User: My starting design is a nanobody against the head-to-tail adaptor of an unclassified Caudoviricetes phage. How does it sit?

Target: MHYFPNHVVTVVEAEIAAIKSTLARPEGEDVSRMARQRAASMLTRGEIESHEYPSAVIGQARDLLIEDRRKGGPAWCVFRQEWRVRVLQA

Nanobody: QVQLVESGGGLVQAGGSLRLSCAASGSISSINVMGWYRQAPGKQRELVAAISNDGSTDYADSVKGRFTISRDNAKNTVYLQMNSLKPGDTAVYYCNLRDLTLGTVPEYWGQGTQVTVSS

Here is the predicted structure of the unmutated complex.
């Protein structure tokens, strides 16, 4: 178990919260659907256990948001706004 | 609650075909995965095939090219077409449904249907 400085923990938590907020918005619905489907495929293939599914959804969503950024898509725009607000005001 | 009802199992000679069906009833989200697992005596339950509501599929290597999974989303029913059956396919086949939320993956199982392939 490694100790992390409080600032690093806060930034990681802010990123996860921003992803979750983005997935709840209409702009994030395609990312949400694809992230859930990818995590479910991992579960079906035995790559993760059921208790790991929520974390896998977040991880897949992060990857999908990075791809959406390249396209200038609406999910990335919302995520960046959500993340910037949470990180700058933390 | 979700209930799963399997049908279509039975006895068939090697090289033959069977078609399994599984109808799901109850409260099911629009994003889910349905599929088939099987268990032979003394062995662990293993994936046979799974299909999501968008049509994406996963197959066990041992059944690729011989089995085809499909679904009717309007009826929440999944089908398994089993061709070129071998004695090694003999097992109880279980229907499975995983309901995909953001935070959980509730899972449901049918009672199972016996498939027996004679040589």
């Amino acid at each position: 178990m490694h100790y992390f400085p409080n600032h690093v923990v806060t930034v990681v938590e802010a990123e996860i919260a921003a992803i979750k907020s983005t997935l709840a918005r209409p702009e994030g619905e395609d990312v949400s659907r694809m992230a859930r489907q990818r995590a479910a495929s991992m579960l079906t293939r035995g790559e993760i256990e059921s208790h790991e599914y929520p974390s896998a959804v977040i991880g897949q969503a992060r990857d999908l948001l990075i791809e959406d950024r390249r396209k200038g898509g609406p999910a990335w725009c919302v995520f960046r706004q959500e993340w910037r607000v949470r990180v700058l005001q933390a | 609650q979700v209930q799963l009802v399997e049908s279509g199992g039975g006895l068939v000679q090697a090289g033959g075909s069977l078609r399994l069906s599984c109808a799901a009833s109850g409260s099911i989200s629009s994003i889910n995965v349905m599929g088939w697992y099987r268990q032979a005596p003394g062995k662990q339950r293993e994936l046979v095939a799974a299909i999501s509501n968008d049509g994406s599929t996963d197959y066990a290597d041992s059944v690729k090219g011989r089995f085809t999974i499909s679904r009717d989303n309007a009826k929440n029913t999944v089908y398994l077409q089993m061709n070129s059956l071998k004695p090694g396919d003999t097992a109880v086949y279980y229907c499975n449904l995983r309901d995909l939320t953001l935070g959980t993956v509730p899972e449901y199982w049918g009672q199972g249907t016996q498939v027996t392939v004679s040589s």

Model: It lies against a helical surface. Numbering each chain sequentially, its CDR3 residues Arg98, Leu100, Thr101, Leu102 and Val105 cover target Leu23, Arg36, Ala40, Leu43, Thr44 and Tyr53. CDR2 makes polar contacts with target Gln37, Ser41 and Arg45. CDR1's Ile31 meets target Arg33, and framework Leu47 meets target Thr44. These structures, and every verdict on binding, are computed rather than measured.

User: Would ordering the nanobody with Asp54Asn, Arg98Leu and Thr101Arg give me a better binder?

Model: The original residues hydrogen-bond to target Gln37, Thr44 and Tyr53 respectively, and Arg98 also touches target Leu43. The prediction is a worse binder. No reliable pose emerges, so the cause is unclear. The starting design remains the template, the one we build on.

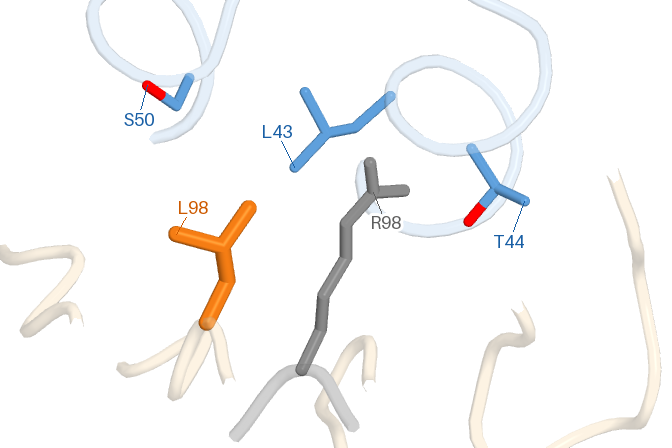
Arg98Leu is shown near target Leu43, Thr44 and Ser50, with the old side chain gray, the new orange and the target's residues blue. The close-ups each come from a single predicted structure, whose polar contacts are dashed; only those that persist from model to model count as bonds in the text.

User: Thr101's backbone bonds to target Tyr53. Is Thr101Met better, worse or the same?

Model: Better, as modelled, and it becomes the template. The same backbone bond persists, so the contacts don't explain the gain.

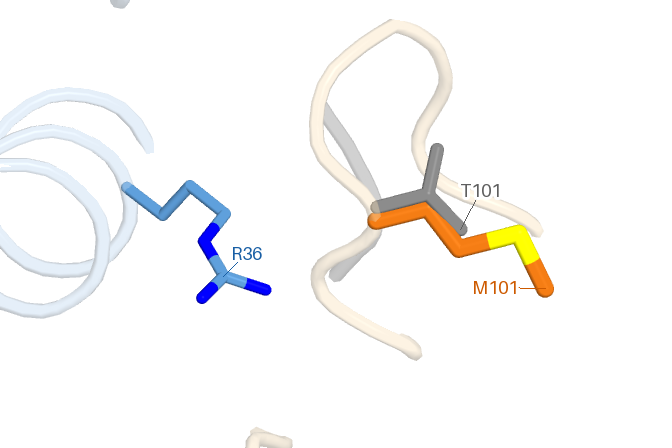
Thr101Met is shown with target Arg36.

User: Is Gly103Leu, in CDR3, an improvement over that template?

Model: Gly103 only grazes target Pro54. The mutation is a predicted step backward, with no dependable pose. Perhaps this loop needs glycine's flexibility in its present setting.

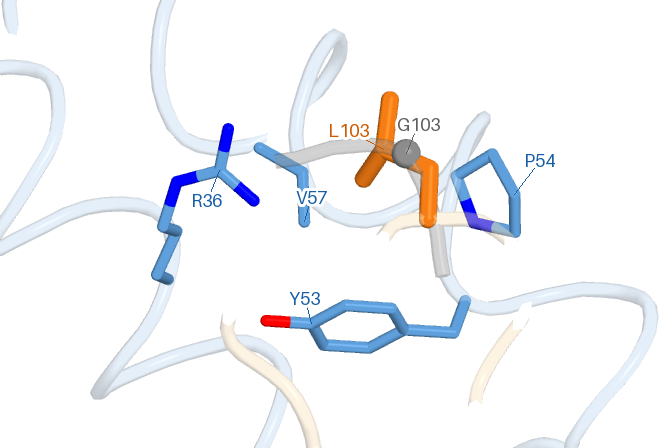
Gly103Leu is shown with target Arg36, Tyr53, Pro54 and Val57.

User: Does combining Asp58Pro, Leu100Asn and Met101Tyr favor binding or disfavor it?

Model: CDR2's Asp58 forms a salt bridge with target Arg45. Leu100 rests against target Arg36, Gln37 and Ala40, its backbone bonding to that arginine, while Met101's backbone bonds to target Tyr53. The combination strongly disfavors predicted binding and gives no trustworthy pose. Losing a charge pair and hydrophobic packing together may be responsible.

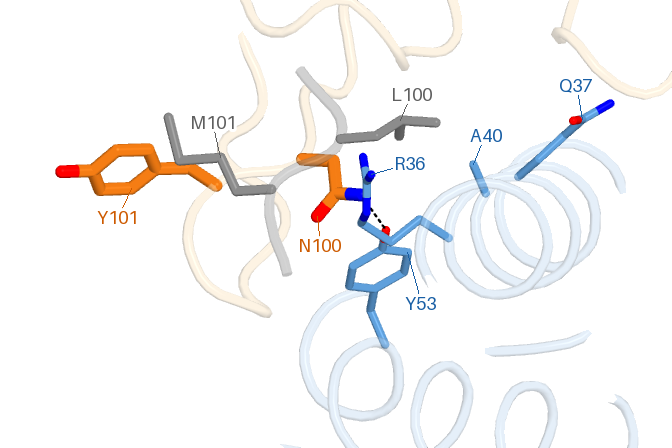
Leu100Asn and Met101Tyr appear with target Arg36, Gln37, Ala40 and Tyr53.

User: If Ser56Leu were made in CDR2, would binding suffer?

Model: Ser56 has no lasting contact with the target. Binding is expected to suffer, yes, and without a settled pose the reason stays open.

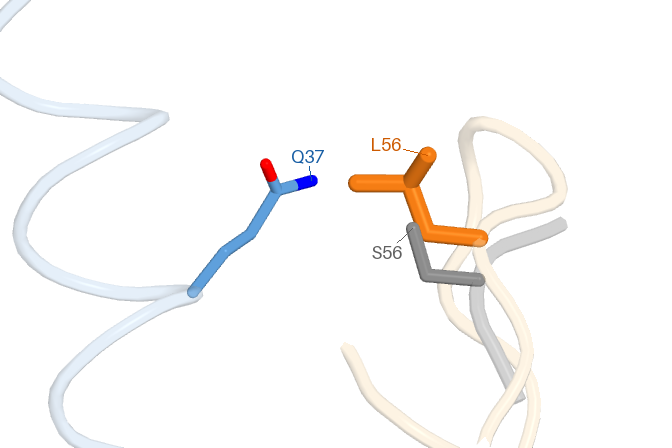
Ser56Leu is shown with target Gln37.

User: Leu100 lies against target Arg36, Gln37 and Ala40. Would Leu100Phe give me a better binder?

Model: No, a worse one is predicted. It cannot be placed reliably, but the rigid aromatic ring may be too bulky for leucine's spot.

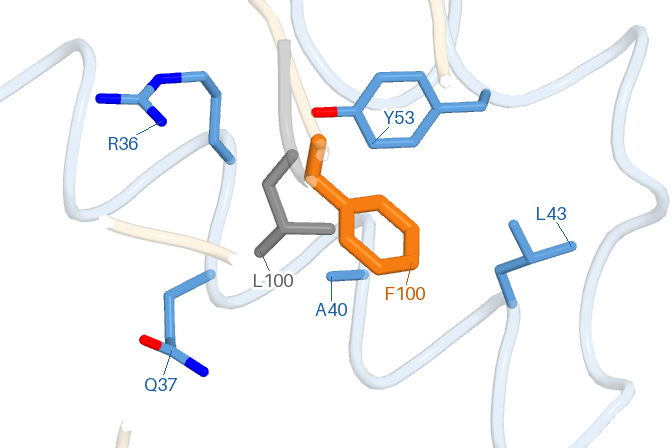
Leu100Phe appears among target Arg36, Gln37, Ala40, Leu43 and Tyr53.

User: Is Ala50Tyr with Asp54Leu better, worse or the same as the template?

Model: These CDR2 residues lightly brush target Thr44 and Gln37 respectively. The pair is computed to be far worse, with no convincing pose. Tyrosine could crowd the interface, or leucine could suit its polar surroundings poorly; this round cannot separate them.

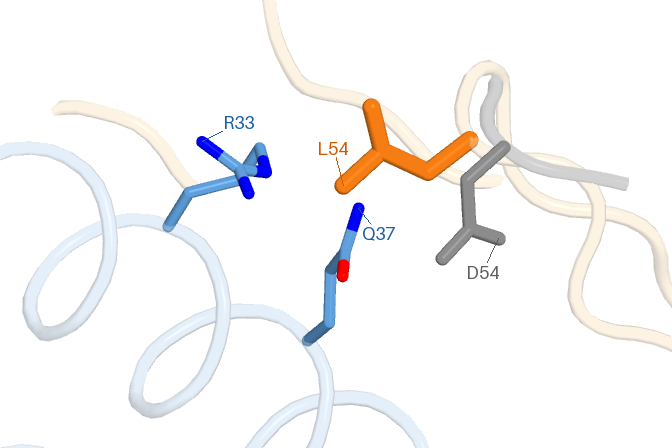
Asp54Leu, laid onto the earlier design's pose, appears with target Arg33 and Gln37.

User: Is Leu100Glu with Val105Leu an improvement?

Model: Leu100 holds its patch around target Arg36 and Ala40, and Val105 leans on target Leu43 and Tyr53. The prediction is a step backward. Glu100 gains a salt bridge to target Arg36 and a hydrogen bond to target Tyr53, while Leu105 adds target Ala40. However, binder Arg98 and Met101 lose their hydrogen bonds. The new charge pair may not repay those losses and the cost of stripping water from a carboxylate.

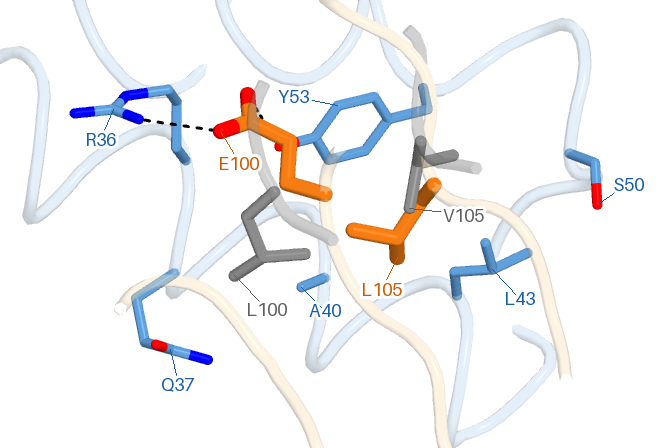
Leu100Glu and Val105Leu appear with target Arg36, Ala40, Leu43 and Tyr53.

User: Asp58 pairs with target Arg45. Does Asp58Ser favor binding or disfavor it?

Model: Neither, it seems from the prediction, so the template stays. Ser58 only skims target Thr44 and Arg45, and other contacts shift, with binder Asn53 gaining a hydrogen bond to target Gln37. The salt bridge looks dispensable.

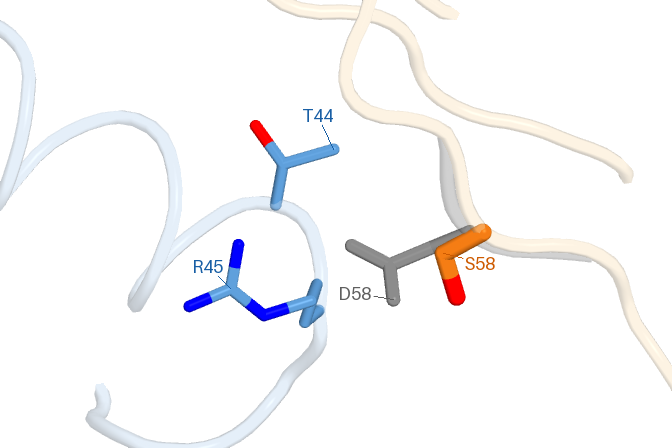
Asp58Ser appears with target Thr44 and Arg45, the old binder laid onto the new pose.

User: If Ser56Leu, Thr104Ser and Pro106Glu were made together, would binding suffer?

Model: Ser56 and CDR3's Pro106 make no consistent contact, and Thr104 just reaches target Tyr53. Predicted binding actually improves greatly, making this the template. Leu56 now lies across target Ser41, Thr44 and Arg45, Ser104 grazes target Tyr53 and Pro54, and Glu106 has no steady partner. Binder Asn53 bonds to target Gln37 and binder Ile31 packs more widely, while Asp58's salt bridge and Arg98's hydrogen bond disappear.

Leucine plausibly covers the carbon portions of those polar side chains. Yet Ser56Leu alone fares worse, so the gain belongs to the combination.

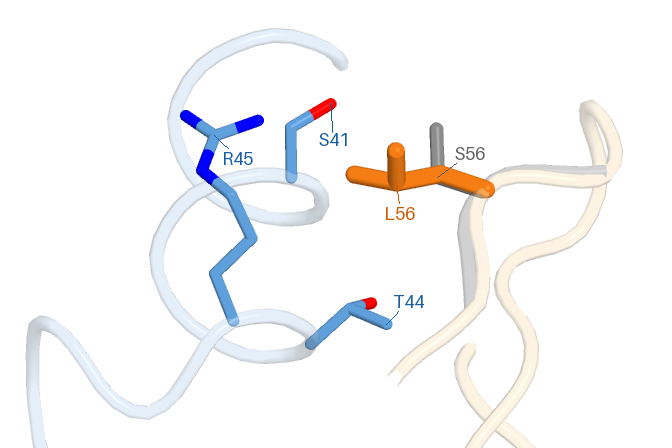
Ser56Leu appears with target Ser41, Thr44 and Arg45, the old binder laid onto the new pose.

User: Would ordering Asp54Asn with Leu102Ile give me a better binder than I have now?

Model: Asp54 sits against target Gln37, and Leu102 against target Leu23 and Arg36. A worse binder is expected. Ile102 keeps both partners, whereas Asn54 hardly reaches its own. That looser contact may matter, though neither mutation is isolated.

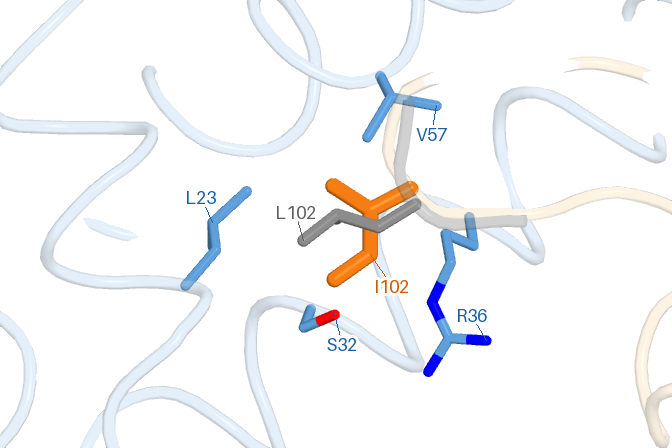
Leu102Ile is shown with target Leu23, Ser32, Arg36 and Val57.

User: Asn53 hydrogen-bonds to target Gln37. Is Asn53Asp better, worse or the same?

Model: Far worse in the prediction, with no credible pose. The shapes are similar, but aspartate adds a negative charge and loses the amide's hydrogen-bond donor, either of which could spoil the pairing.

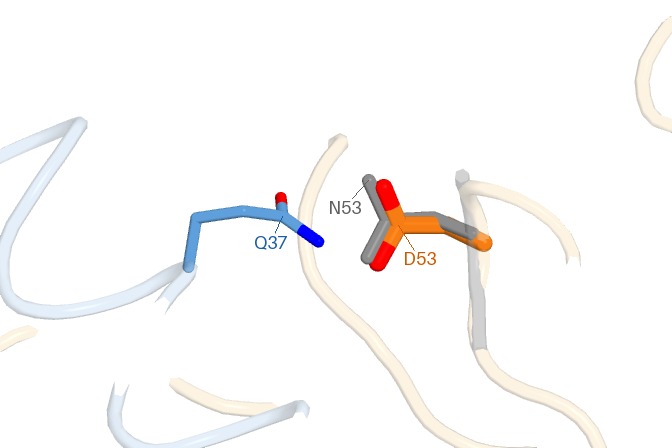
Asn53Asp is shown with target Gln37.

User: Is Leu100Gly with Leu102Glu an improvement?

Model: Leu100 now nestles against target Ala40, Leu43 and Tyr53, and Leu102 against target Leu23 and Arg36. This is a large predicted step backward. The pose is uncertain, but removing both leucines probably strips away central hydrophobic packing.

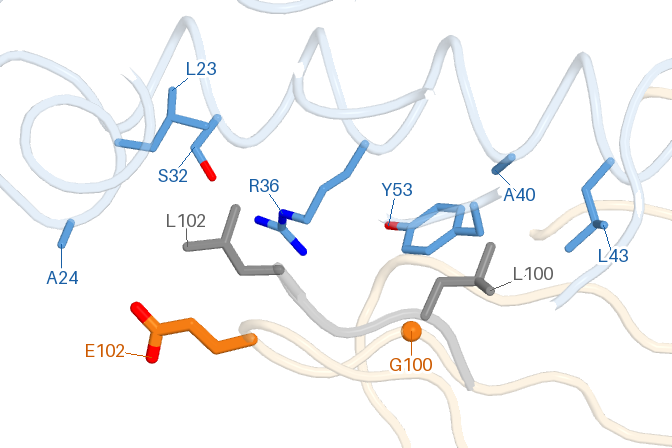
Leu100Gly and Leu102Glu, laid onto the earlier design's pose, appear with target Leu23, Arg36, Ala40, Leu43 and Tyr53.

User: Asp54 rests on target Gln37. Does Asp54Val favor binding or disfavor it?

Model: It strongly disfavors it, as computed. Val54 keeps that contact, and binder Ser52 gains one with target Thr44, so the contacts don't account for the drop. Aspartate may better support the loop's shape or complement this arginine-rich surface.

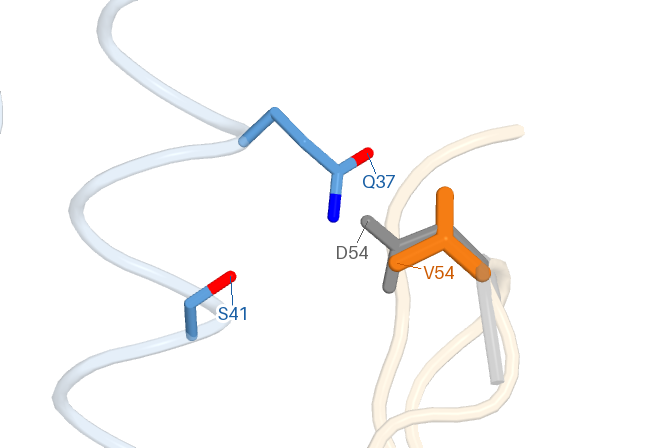
Asp54Val is shown with target Gln37 and Ser41.

User: Leu100 touches target Ala40, Leu43 and Tyr53. With Leu100Val, would binding suffer?

Model: Yes, predicted binding suffers badly, and no clear pose emerges. Valine is hydrophobic too, but it is shorter and branches nearer the backbone, so it may fail to span the patch.

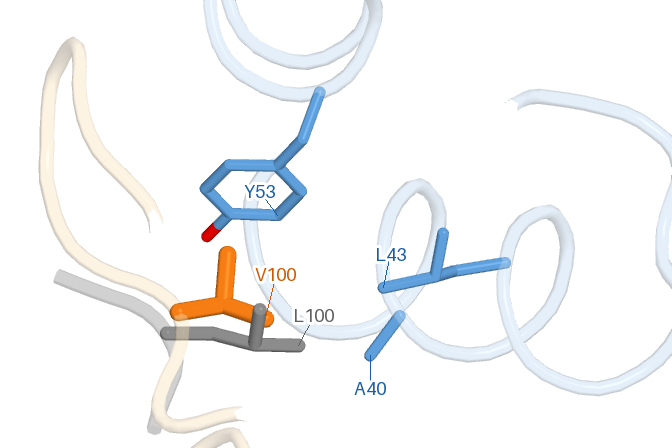
Leu100Val, laid onto the earlier design's pose, appears with target Ala40, Leu43 and Tyr53.

User: Against that same patch, would Leu100Phe on this template give me a better binder?

Model: No, a far worse one is predicted, again without a reliable pose. Taken with valine, this suggests that shape matters here as well as hydrophobicity.

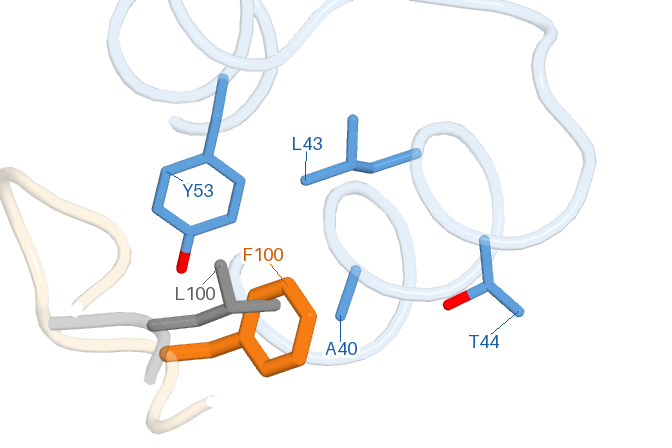
Leu100Phe is shown with target Ala40, Leu43, Thr44 and Tyr53.

User: Is Ala50Thr with Gly103Leu better, worse or the same?

Model: Ala50 has only glancing contact with target Thr44, as does Gly103 with target Pro54. The pair is modelled as better and becomes the template. Thr50 sits against target Thr44 and hydrogen-bonds to its backbone, while Leu103 reaches target Lys20, Val57 and Ile58. The backbones of binder Leu100 and Met101 gain bonds to target Arg36, though binder Arg98 and Leu102 each lose some packing.

The extra hydrogen bonding and hydrophobic coverage could both help. Gly103Leu alone fares worse on an earlier template, so any benefit from it seems to depend on Thr50 or the intervening mutations.

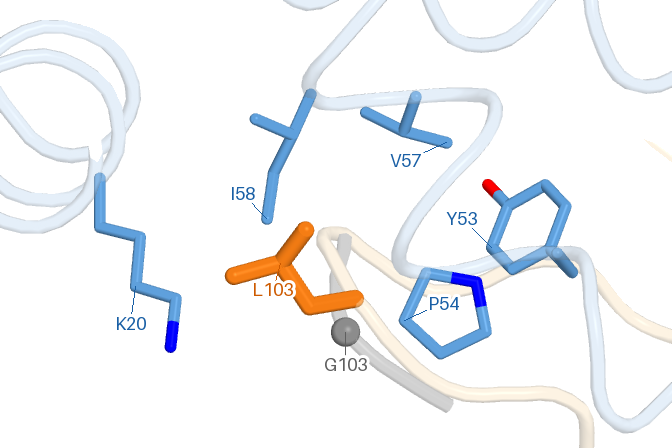
Gly103Leu is shown with target Lys20, Tyr53, Pro54, Val57 and Ile58.

User: Which design is best overall?

Model: The one carrying Ala50Thr, Ser56Leu, Thr101Met, Gly103Leu, Thr104Ser and Pro106Glu. It is predicted to bind far better than the start, with a confidently modelled interface.

Its sequence: QVQLVESGGGLVQAGGSLRLSCAASGSISSINVMGWYRQAPGKQRELVATISNDGLTDYADSVKGRFTISRDNAKNTVYLQMNSLKPGDTAVYYCNLRDLMLLSVEEYWGQGTQVTVSS

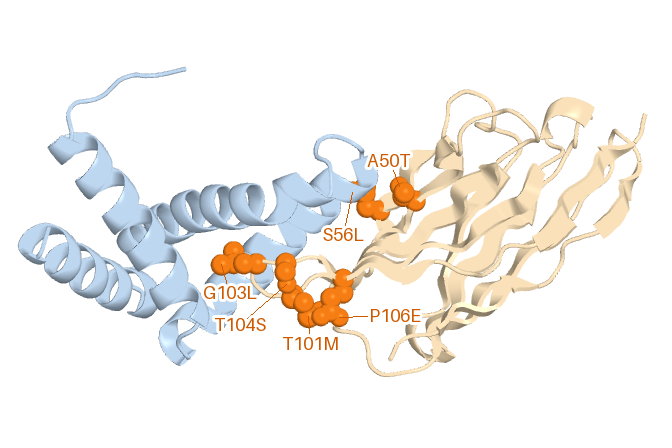
The whole final complex shows the target in pale blue and the binder in pale orange, with side chains that differ from the start as orange spheres.

User: What does this target want from a binder?

Model: The predictions favor a hydrophobic CDR3 whose backbone bonds to target Arg36 and Tyr53. Leucine is preferred at binder position 100, against target Ala40, Leu43 and Tyr53. Around it, binder Leu102 covers target Leu23 and Ala24, Leu103 extends to target Val57 and Ile58, and Val105 meets target Ser50 and Tyr53. Methionine outperforms threonine at 101.

In CDR2, they favor a neutral amide at 53 and aspartate at 54, both beside target Gln37, with Thr50 and Leu56 around target Thr44. Binder position 58 can do without its salt bridge. Thr50, Leu56 and Leu103 are supported only in combinations, so keep them with their accompanying mutations.

The predictions argue against shrinking or enlarging Leu100, putting aspartate at 53 or valine at 54, and trading CDR3's leucines for polar or charged residues, even when a new salt bridge appears.